# Shaping a minibinder against the helices of FliJ

The binder covers a long, mostly helical surface of the flagellar protein FliJ from Enterococcus. Aromatic and aliphatic side chains run along this surface, interspersed with charged and polar ones. The binder has 81 residues and meets it mainly through helices 1, 2 and 4 and the loop that follows helix 1.

Target sequence: MNQWTNLDTEETLLQAKREEQEKKMKQLEACRSDYQNHFKEIGNFLFRLQLSYQKSNTFTSIETFTTEFSHQSRRLMNGFDECQHYEMIQQQKITQKLDEISFEKRKILLEDQNT

Starting binder: MVTEKEVEKVINVLRQVIELIDNGANFDIDDFIELAEAMGLPEEAEKLKKAKNKKEEKEAAKELLQAIIKKFEEIQKRFKQ

This is the structural model for those sequences.
């Protein structure tokens, strides 16, 4: 009885944590997708600007902007990938703990049947 | 989160392009129109299309870049809650 209640409490807390985790993953993907789409279009624009000013005294400035944008956008995308990887690992840990609780609950039910 | 600092650096690149326009750099208005349409900014695209002189083109181009900066700032806010 007390063992079952403790498992039930932990299961409820982990289920709530899993729901929060799933919302965070959806938020991360939506944010990543928005930035990736915008970075693609701005990158194309900066490249066209660079071509337009190829023979201008401003070409070096535009080339620097394009290079810096490419570096920072790539770093941001890598940062999202790292965050998504971390959150996926946390989701796997929660799922594993929930599976362990399910196994323990089944053990208790089988023991009650034998008594 | 690392993404917050990287977003600011991207915004700073856009601010530098605005500064380049203010300093008299010439540009192809069609490139700005394509950007506005690709970014889902139809009001800014129309203002660019309606520009009749270089002064109006510069103002519309700067307004577009500022609207893009605002889009990045709003995405950042949603992520922070």
């Amino acid at each position: 009885m007390n063992q079952w209640t403790n498992l039930d409490t932990e299961e409820t807390l982990l289920q709530a944590k899993r729901e929060e985790q799933e919302k965070k993953m959806k938020q991360l993907e939506a944010c990543r997708s928005d930035y990736q789409n915008h970075f693609k279009e701005i990158g194309n624009f900066l490249f066209r600007l660079q071509l337009s000013y190829q023979k201008s005294n401003t070409f070096t400035s535009i080339e620097t902007f394009t290079t810096e944008f490419s570096h920072q956008s790539r770093r941001l995308m890598n940062g999202f990938d790292e965050c998504q990887h971390y959150e996926m690992i946390q989701q796997q840990k929660i799922t594993q703990k929930l599976d362990e609780i399910s196994f323990e609950k089944r053990k208790i039910l089988l023991e009650d049947q034998n008594t | 989160m690392v993404t917050e600092k990287e977003v600011e650096k991207v915004i700073n690149v856009l601010r530098q392009v605005i500064e380049l326009i203010d300093n008299g750099a010439n540009f192809d208005i069609d490139d700005f129109i394509e950007l506005a349409e690709a970014m889902g900014l139809p009001e800014e695209a129309e203002k660019l299309k309606k520009a009749k002189n270089k002064k109006e083109e510069k103002e519309a181009a700067k307004e577009l870049l500022q609207a893009i900066i605002k889009k990045f700032e709003e995405i950042q806010k949603r992520f922070k809650q």

All structures and binding effects described here come from computation, not from experiment.

## Helices 4 and 2 along target Q27 to F45

What does F72->L do in binder helix 4, where the phenylalanine rests against target Y35, H38, F39 and I42? The predicted effect is positive, and the replacement is kept. Leucine no longer reaches target I42 but retains the other contacts, including a backbone hydrogen bond to target Y35, and binder Q76 gains such a bond too. A smaller hydrophobic side chain may let the helix settle more comfortably.

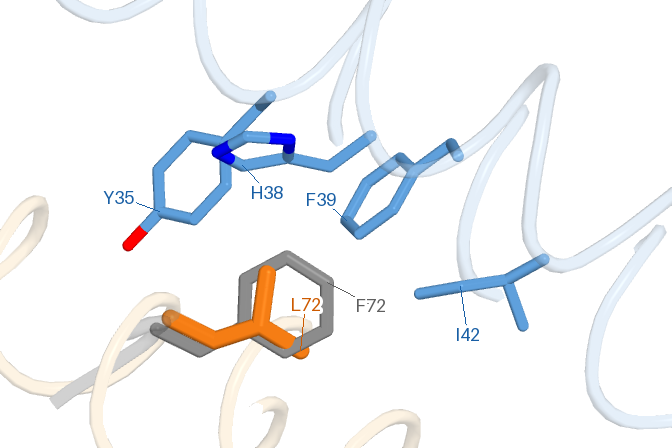
F72->L beside target Y35, H38, F39 and I42, with the old side chain gray, the new one orange and target residues blue. Each close-up shows one of several predicted models, with close polar atoms joined by dashes; only those that persist from model to model count as bonds in the text.

How does F32->G + L72->M fare, given that binder F32 touches target F45 and binder L72 touches target Y35, H38 and F39? The predicted effect is neutral, so neither is kept. Methionine has the same partners as leucine, while glycine only grazes target F45. New contacts from binder V17 and L35 to target L46 and I42, respectively, may offset the missing ring.

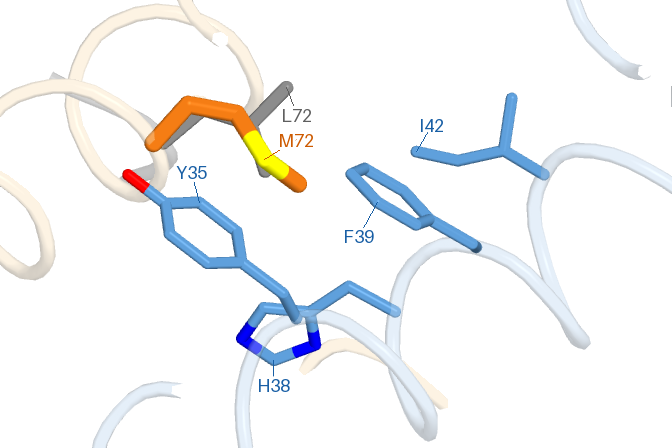
L72->M with target Y35, H38, F39 and I42.

What follows from R78->N, at an arginine that forms a salt bridge with target D34 and a backbone hydrogen bond to target Q27? The predicted effect is strongly negative, and R78 stays. The mutant cannot be placed on the target with confidence, so its contacts are unknown. Asparagine is short and uncharged, which makes loss of the salt bridge a plausible cause.

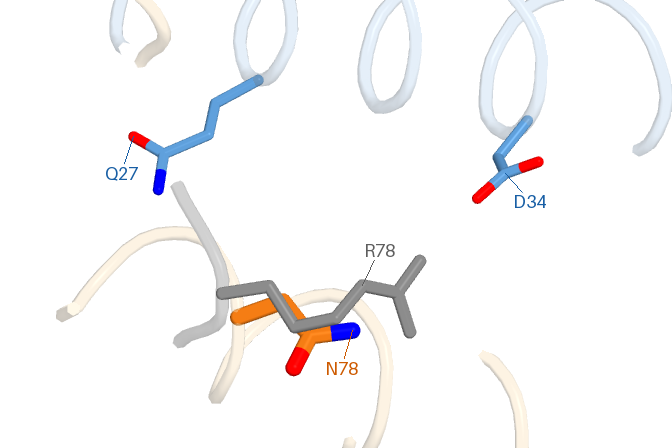
R78->N with target Q27 and D34.

And A38->G, where the alanine in binder helix 2 lies against target E41? Here the predicted effect is positive, and glycine joins L72 in the best design so far. It hardly contacts target E41. Although glycine usually costs a helix some stability, removing the methyl group may relieve crowding where the two proteins pass close together.

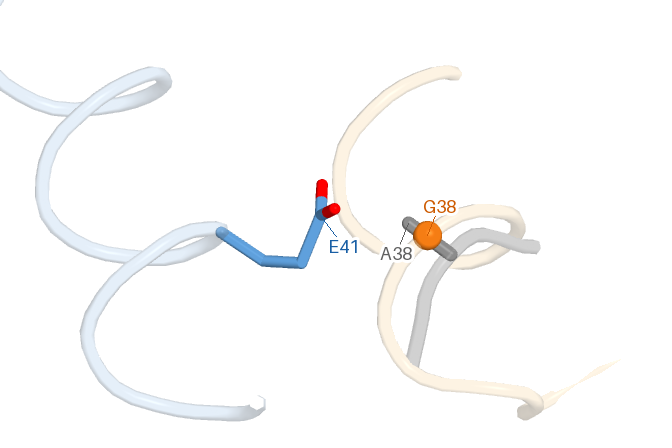
A38->G opposite target E41.

## Helix 1, the adjoining loop and helix 2

Binder K9 touches target Q72 near the like-charged target R75, and binder F27, in the loop, lies on target L49 and Y53, so what comes of K9->Y + F27->Q? The pair has a strongly negative predicted effect and is dropped. Tyrosine still meets target Q72, while glutamine adds a hydrogen bond to target Y53 but leaves L49. Lost hydrophobic cover could be responsible, though the replacements cannot be judged separately.

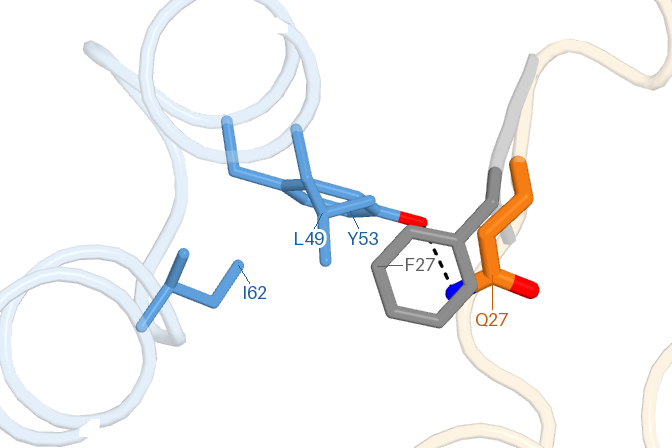
F27->Q with target L49, Y53 and I62.

What happens with G38->Y, at the glycine that just brushes target E41? The predicted effect is negative by a wide margin, and glycine remains. Tyrosine presses against target E41, while binder M39 loses its packing there and binder E34 its packing on target R48. The ring probably props helix 2 away, which fits glycine outperforming both alanine and tyrosine.

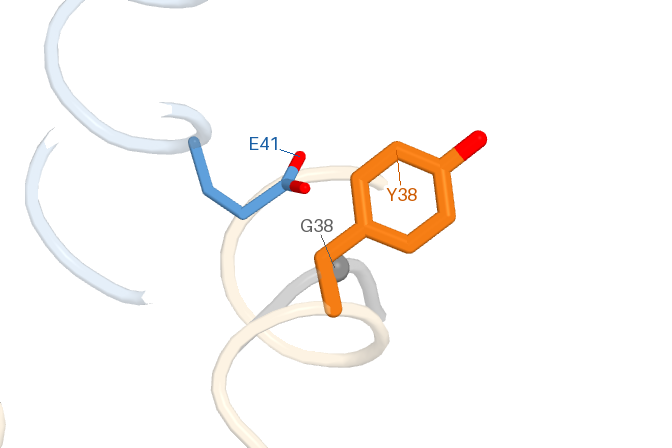
G38->Y next to target E41.

How about L35->A, at a helix 2 leucine that spans target E41, I42 and F45? The prediction is essentially unchanged, and leucine stays. Alanine touches only target F45, and binder D31 trades its salt bridge with target R48 for simple packing. Meanwhile binder L65 reaches target F45 and binder L72 reaches target I42, so neighbors seem able to fill in.

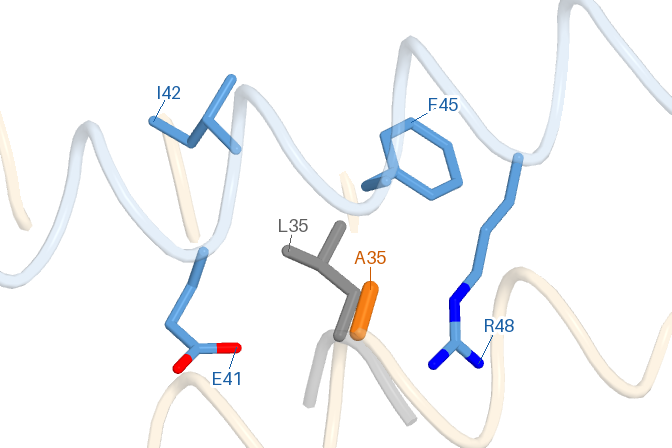
L35->A among target E41, I42, F45 and R48.

## Around target D34, I42 and F65

What is the result of I75->K, where the helix 4 isoleucine sits on target C31, D34 and Y35? It is negative in the prediction and is not adopted. Lysine forms a salt bridge with target D34 and reaches H38 but leaves C31, while binder I68 and L72 lose target I42 and F39, respectively. The new charge pair apparently does not repay the disturbed hydrophobic packing.

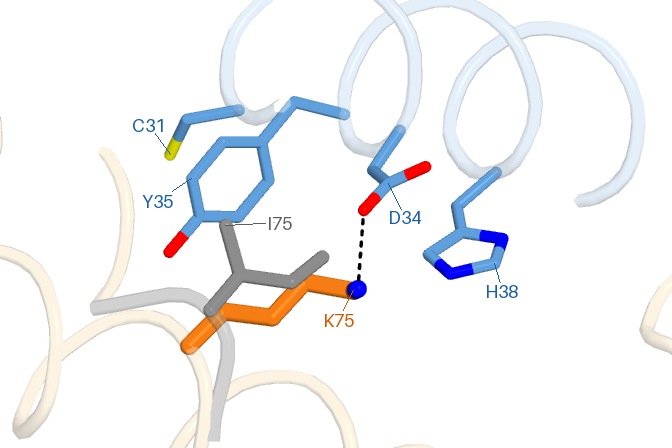
I75->K with target C31, D34, Y35 and H38.

What does L14->R bring to helix 1, where the leucine contacts target I42? The predicted effect is strongly negative, and leucine is retained. No reliable binding arrangement emerges, so there are no new contacts to interpret. A likely difficulty is the cost of burying a long, charged side chain in a hydrophobic spot.

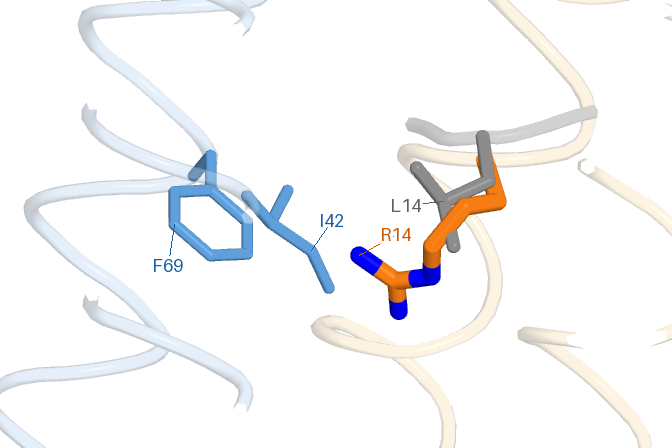
L14->R with target I42 and F69.

With binder Q16 against target F65 and binder M39 against target H38 and E41, how does Q16->M + M39->L turn out? This mutant is set aside, with a strongly negative predicted effect. The new side chains keep the old partners, although binder L72 slips off target F39. The contacts do not explain so large a drop or show which replacement causes it.

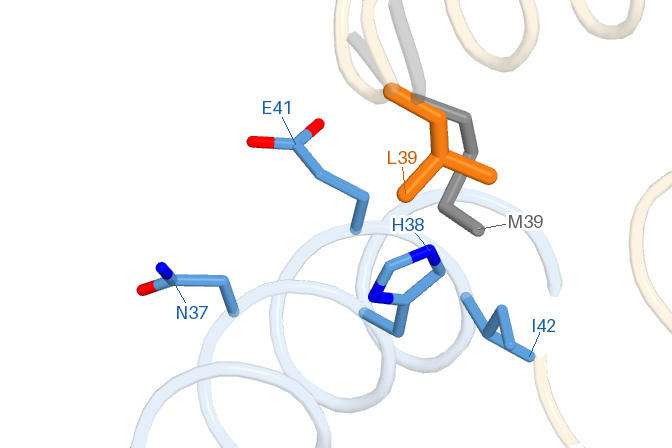
M39->L with target N37, H38, E41 and I42.

What about V17->A + R78->Y, which changes a valine touching target F65 and the arginine bonded to target Q27 and D34? A large negative effect is predicted, and neither is carried forward. The binder's position on the target becomes uncertain. As with asparagine at binder position 78, the missing positive charge is a reasonable suspect, but shortening binder V17 may also contribute.

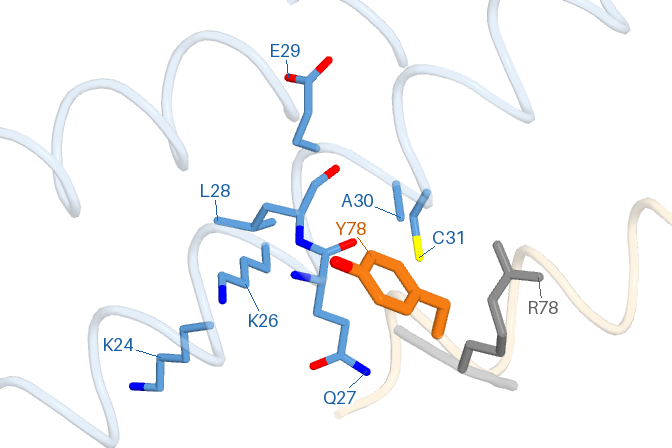
R78->Y laid onto the earlier design's pose, near target residues including Q27, L28, A30 and C31.

## The flanks at target R75, H38 and Y53

Binder E6 touches target L76 and forms a salt bridge with target R75, while binder F32 rests on target F45, so what does E6->A + F32->Y do? Its predicted effect is positive, and both enter the best design so far. Alanine still lies against target R75 and L76 without the salt bridge, and tyrosine covers target L49 as well as F45.

Elsewhere, binder V2, T3 and V17 gain contacts with target R75, G79 and F45, respectively, while the binder's loop loses its backbone hydrogen bonds and some packing to target Y53. Broader packing along the helices may outweigh those losses, but neither replacement can be credited alone.

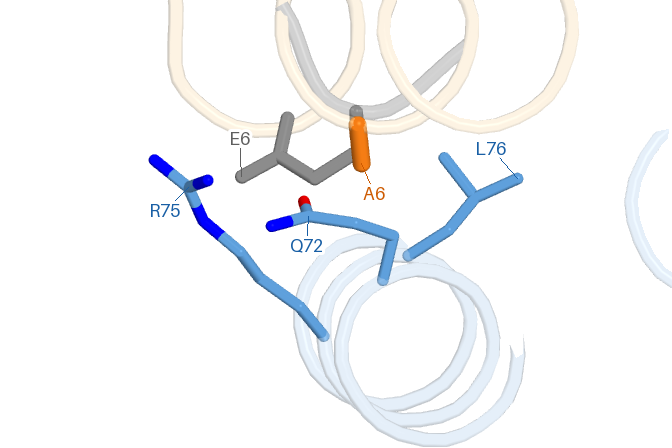
E6->A with target Q72, R75 and L76.

How does the design respond to K71->F, at a helix 4 lysine leaning on target H38? The predicted effect is sharply negative, so lysine stays. Phenylalanine also touches target H38, but binder L72 loses that contact and binder A6 loses target R75. Perhaps the rigid ring displaces its neighbor in a way that a flexible, polar side chain does not.

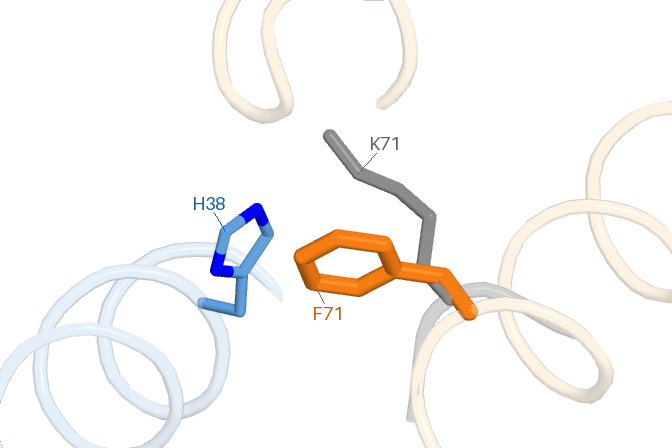
K71->F beside target H38.

What comes of L14->F + L20->F, when binder L14 meets target I42 and binder L20 meets target Y53, T58 and I62? The predicted effect is negative, and both leucines remain. Binder F14 keeps target I42, whereas binder F20 holds target T58 and I62 but not Y53. The recently gained contacts of binder V2, T3 and V17 vanish as others appear, suggesting that the added bulk at one or both sites shifts helix 1.

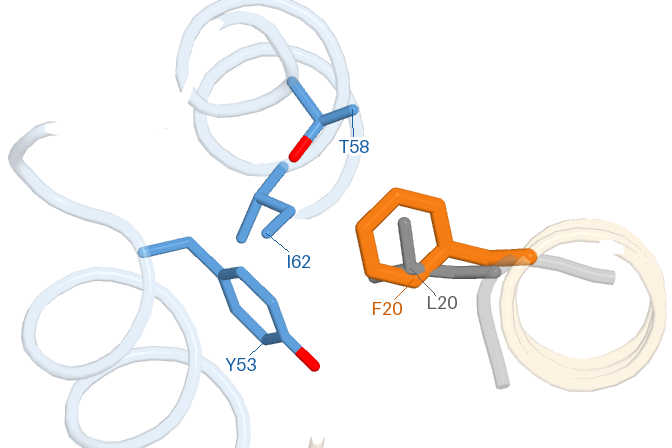
L20->F with target Y53, T58 and I62.

What if K71->E reverses the charge of the lysine that touches target H38? The predicted effect is neutral, and the replacement is not kept. Glutamate makes a hydrogen bond to target H38 in place of the packing. Taken with the phenylalanine mutant, this suggests that a flexible, polar side chain matters more here than the sign of its charge.

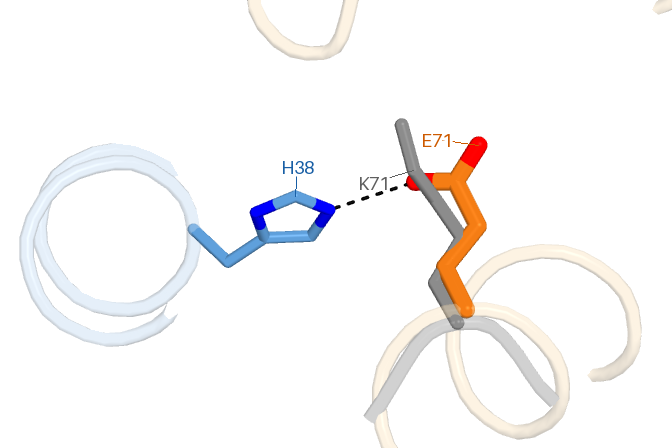
K71->E facing target H38.

## Helix 1 along target F65 to F80, and helix 4 at C31

Where does K9->R lead, starting from a lysine that lies against target Q72? It makes no appreciable predicted difference, so lysine is retained. Arginine keeps that contact and adds a salt bridge with target E68. Such a pair may yield little if water already solvates the separate charges well.

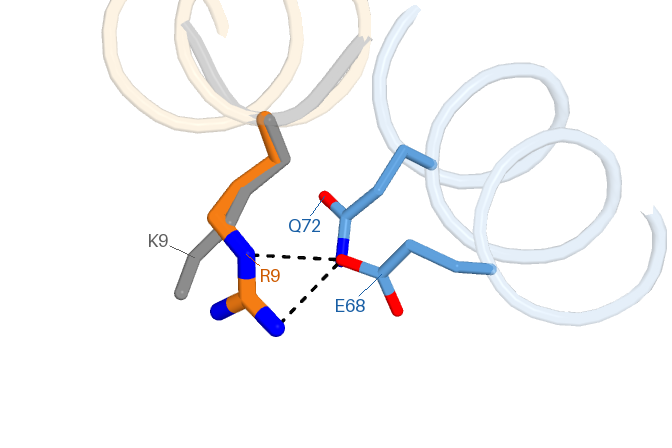
K9->R with target E68 and Q72.

How does T3->I + I75->V compare, with binder T3 on target L76 and G79 and binder I75 on target C31, D34 and Y35? The prediction is level with the best design so far, which stays as it is. The new isoleucine extends to target F80, and valine preserves the partners of position 75. Binder V7 and V17 lose some packing, possibly cancelling any gain.

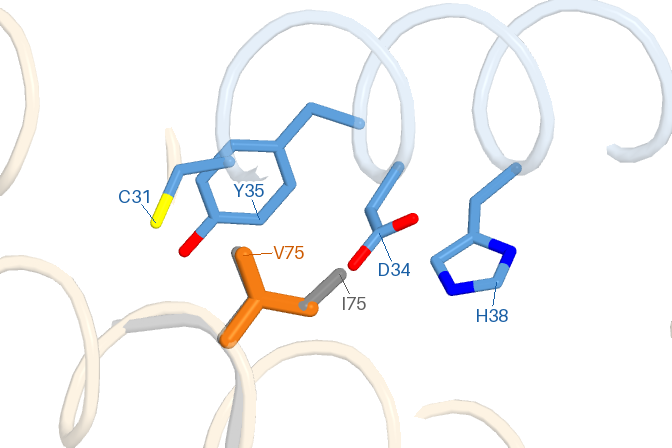
I75->V with target C31, D34, Y35 and H38.

And V13->I + N23->K, where binder V13 touches target F65 and E68 and binder N23 has no lasting target contact? The predicted effect is neutral, and neither is adopted. Isoleucine adds target F69, while lysine finds no steady partner. Binder V17 loses target F45 and L49, and binder L20 exchanges target Y53 for F65, so the packing seems merely redistributed.

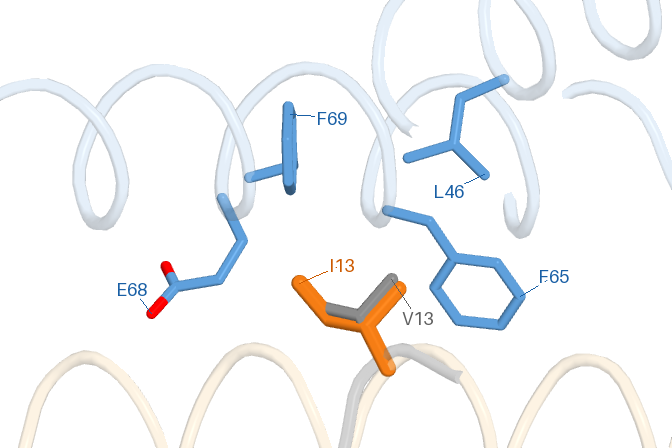
V13->I with target L46, F65, E68 and F69.

## The whole interface

The best design overall carries E6->A + F32->Y + A38->G + F72->L. Relative to the start, the predicted effect is strongly positive, and the interface is modelled with confidence.

Final binder: MVTEKAVEKVINVLRQVIELIDNGANFDIDDYIELAEGMGLPEEAEKLKKAKNKKEEKEAAKELLQAIIKKLEEIQKRFKQ

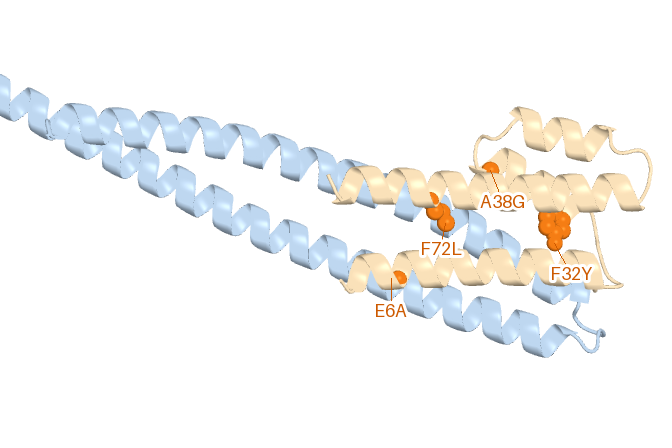
The final complex, with the target pale blue, the binder pale orange and side chains that differ from the start as orange spheres.

What does this target want from a binder? The predictions favor an extended face of moderately sized hydrophobic side chains. On helix 1, binder V7, V10, V13, L14, V17 and L20 cover a strip that includes target L76, F69, I42, F65 and I62. On helix 4, binder L72 and I75 gather around target Y35, and binder F79 meets target L28 and F80. Leucine is preferred to phenylalanine at position 72, and position 75 appears best left aliphatic. On helix 2, the predictions favor glycine at position 38, and tyrosine at 32 when paired with alanine at 6 on helix 1.

Among the binder's charges, the predictions most clearly favor keeping R78 opposite target D34, while position 71 accepts lysine or glutamate. Added salt bridges from positions 9 and 75 bring no predicted gain. The predictions argue against a positive charge at 14 or 75 and an aromatic ring at 38 or 71. They also disfavor phenylalanines at 14 and 20, K9->Y + F27->Q, and Q16->M + M39->L, though each of these is known only as a pair.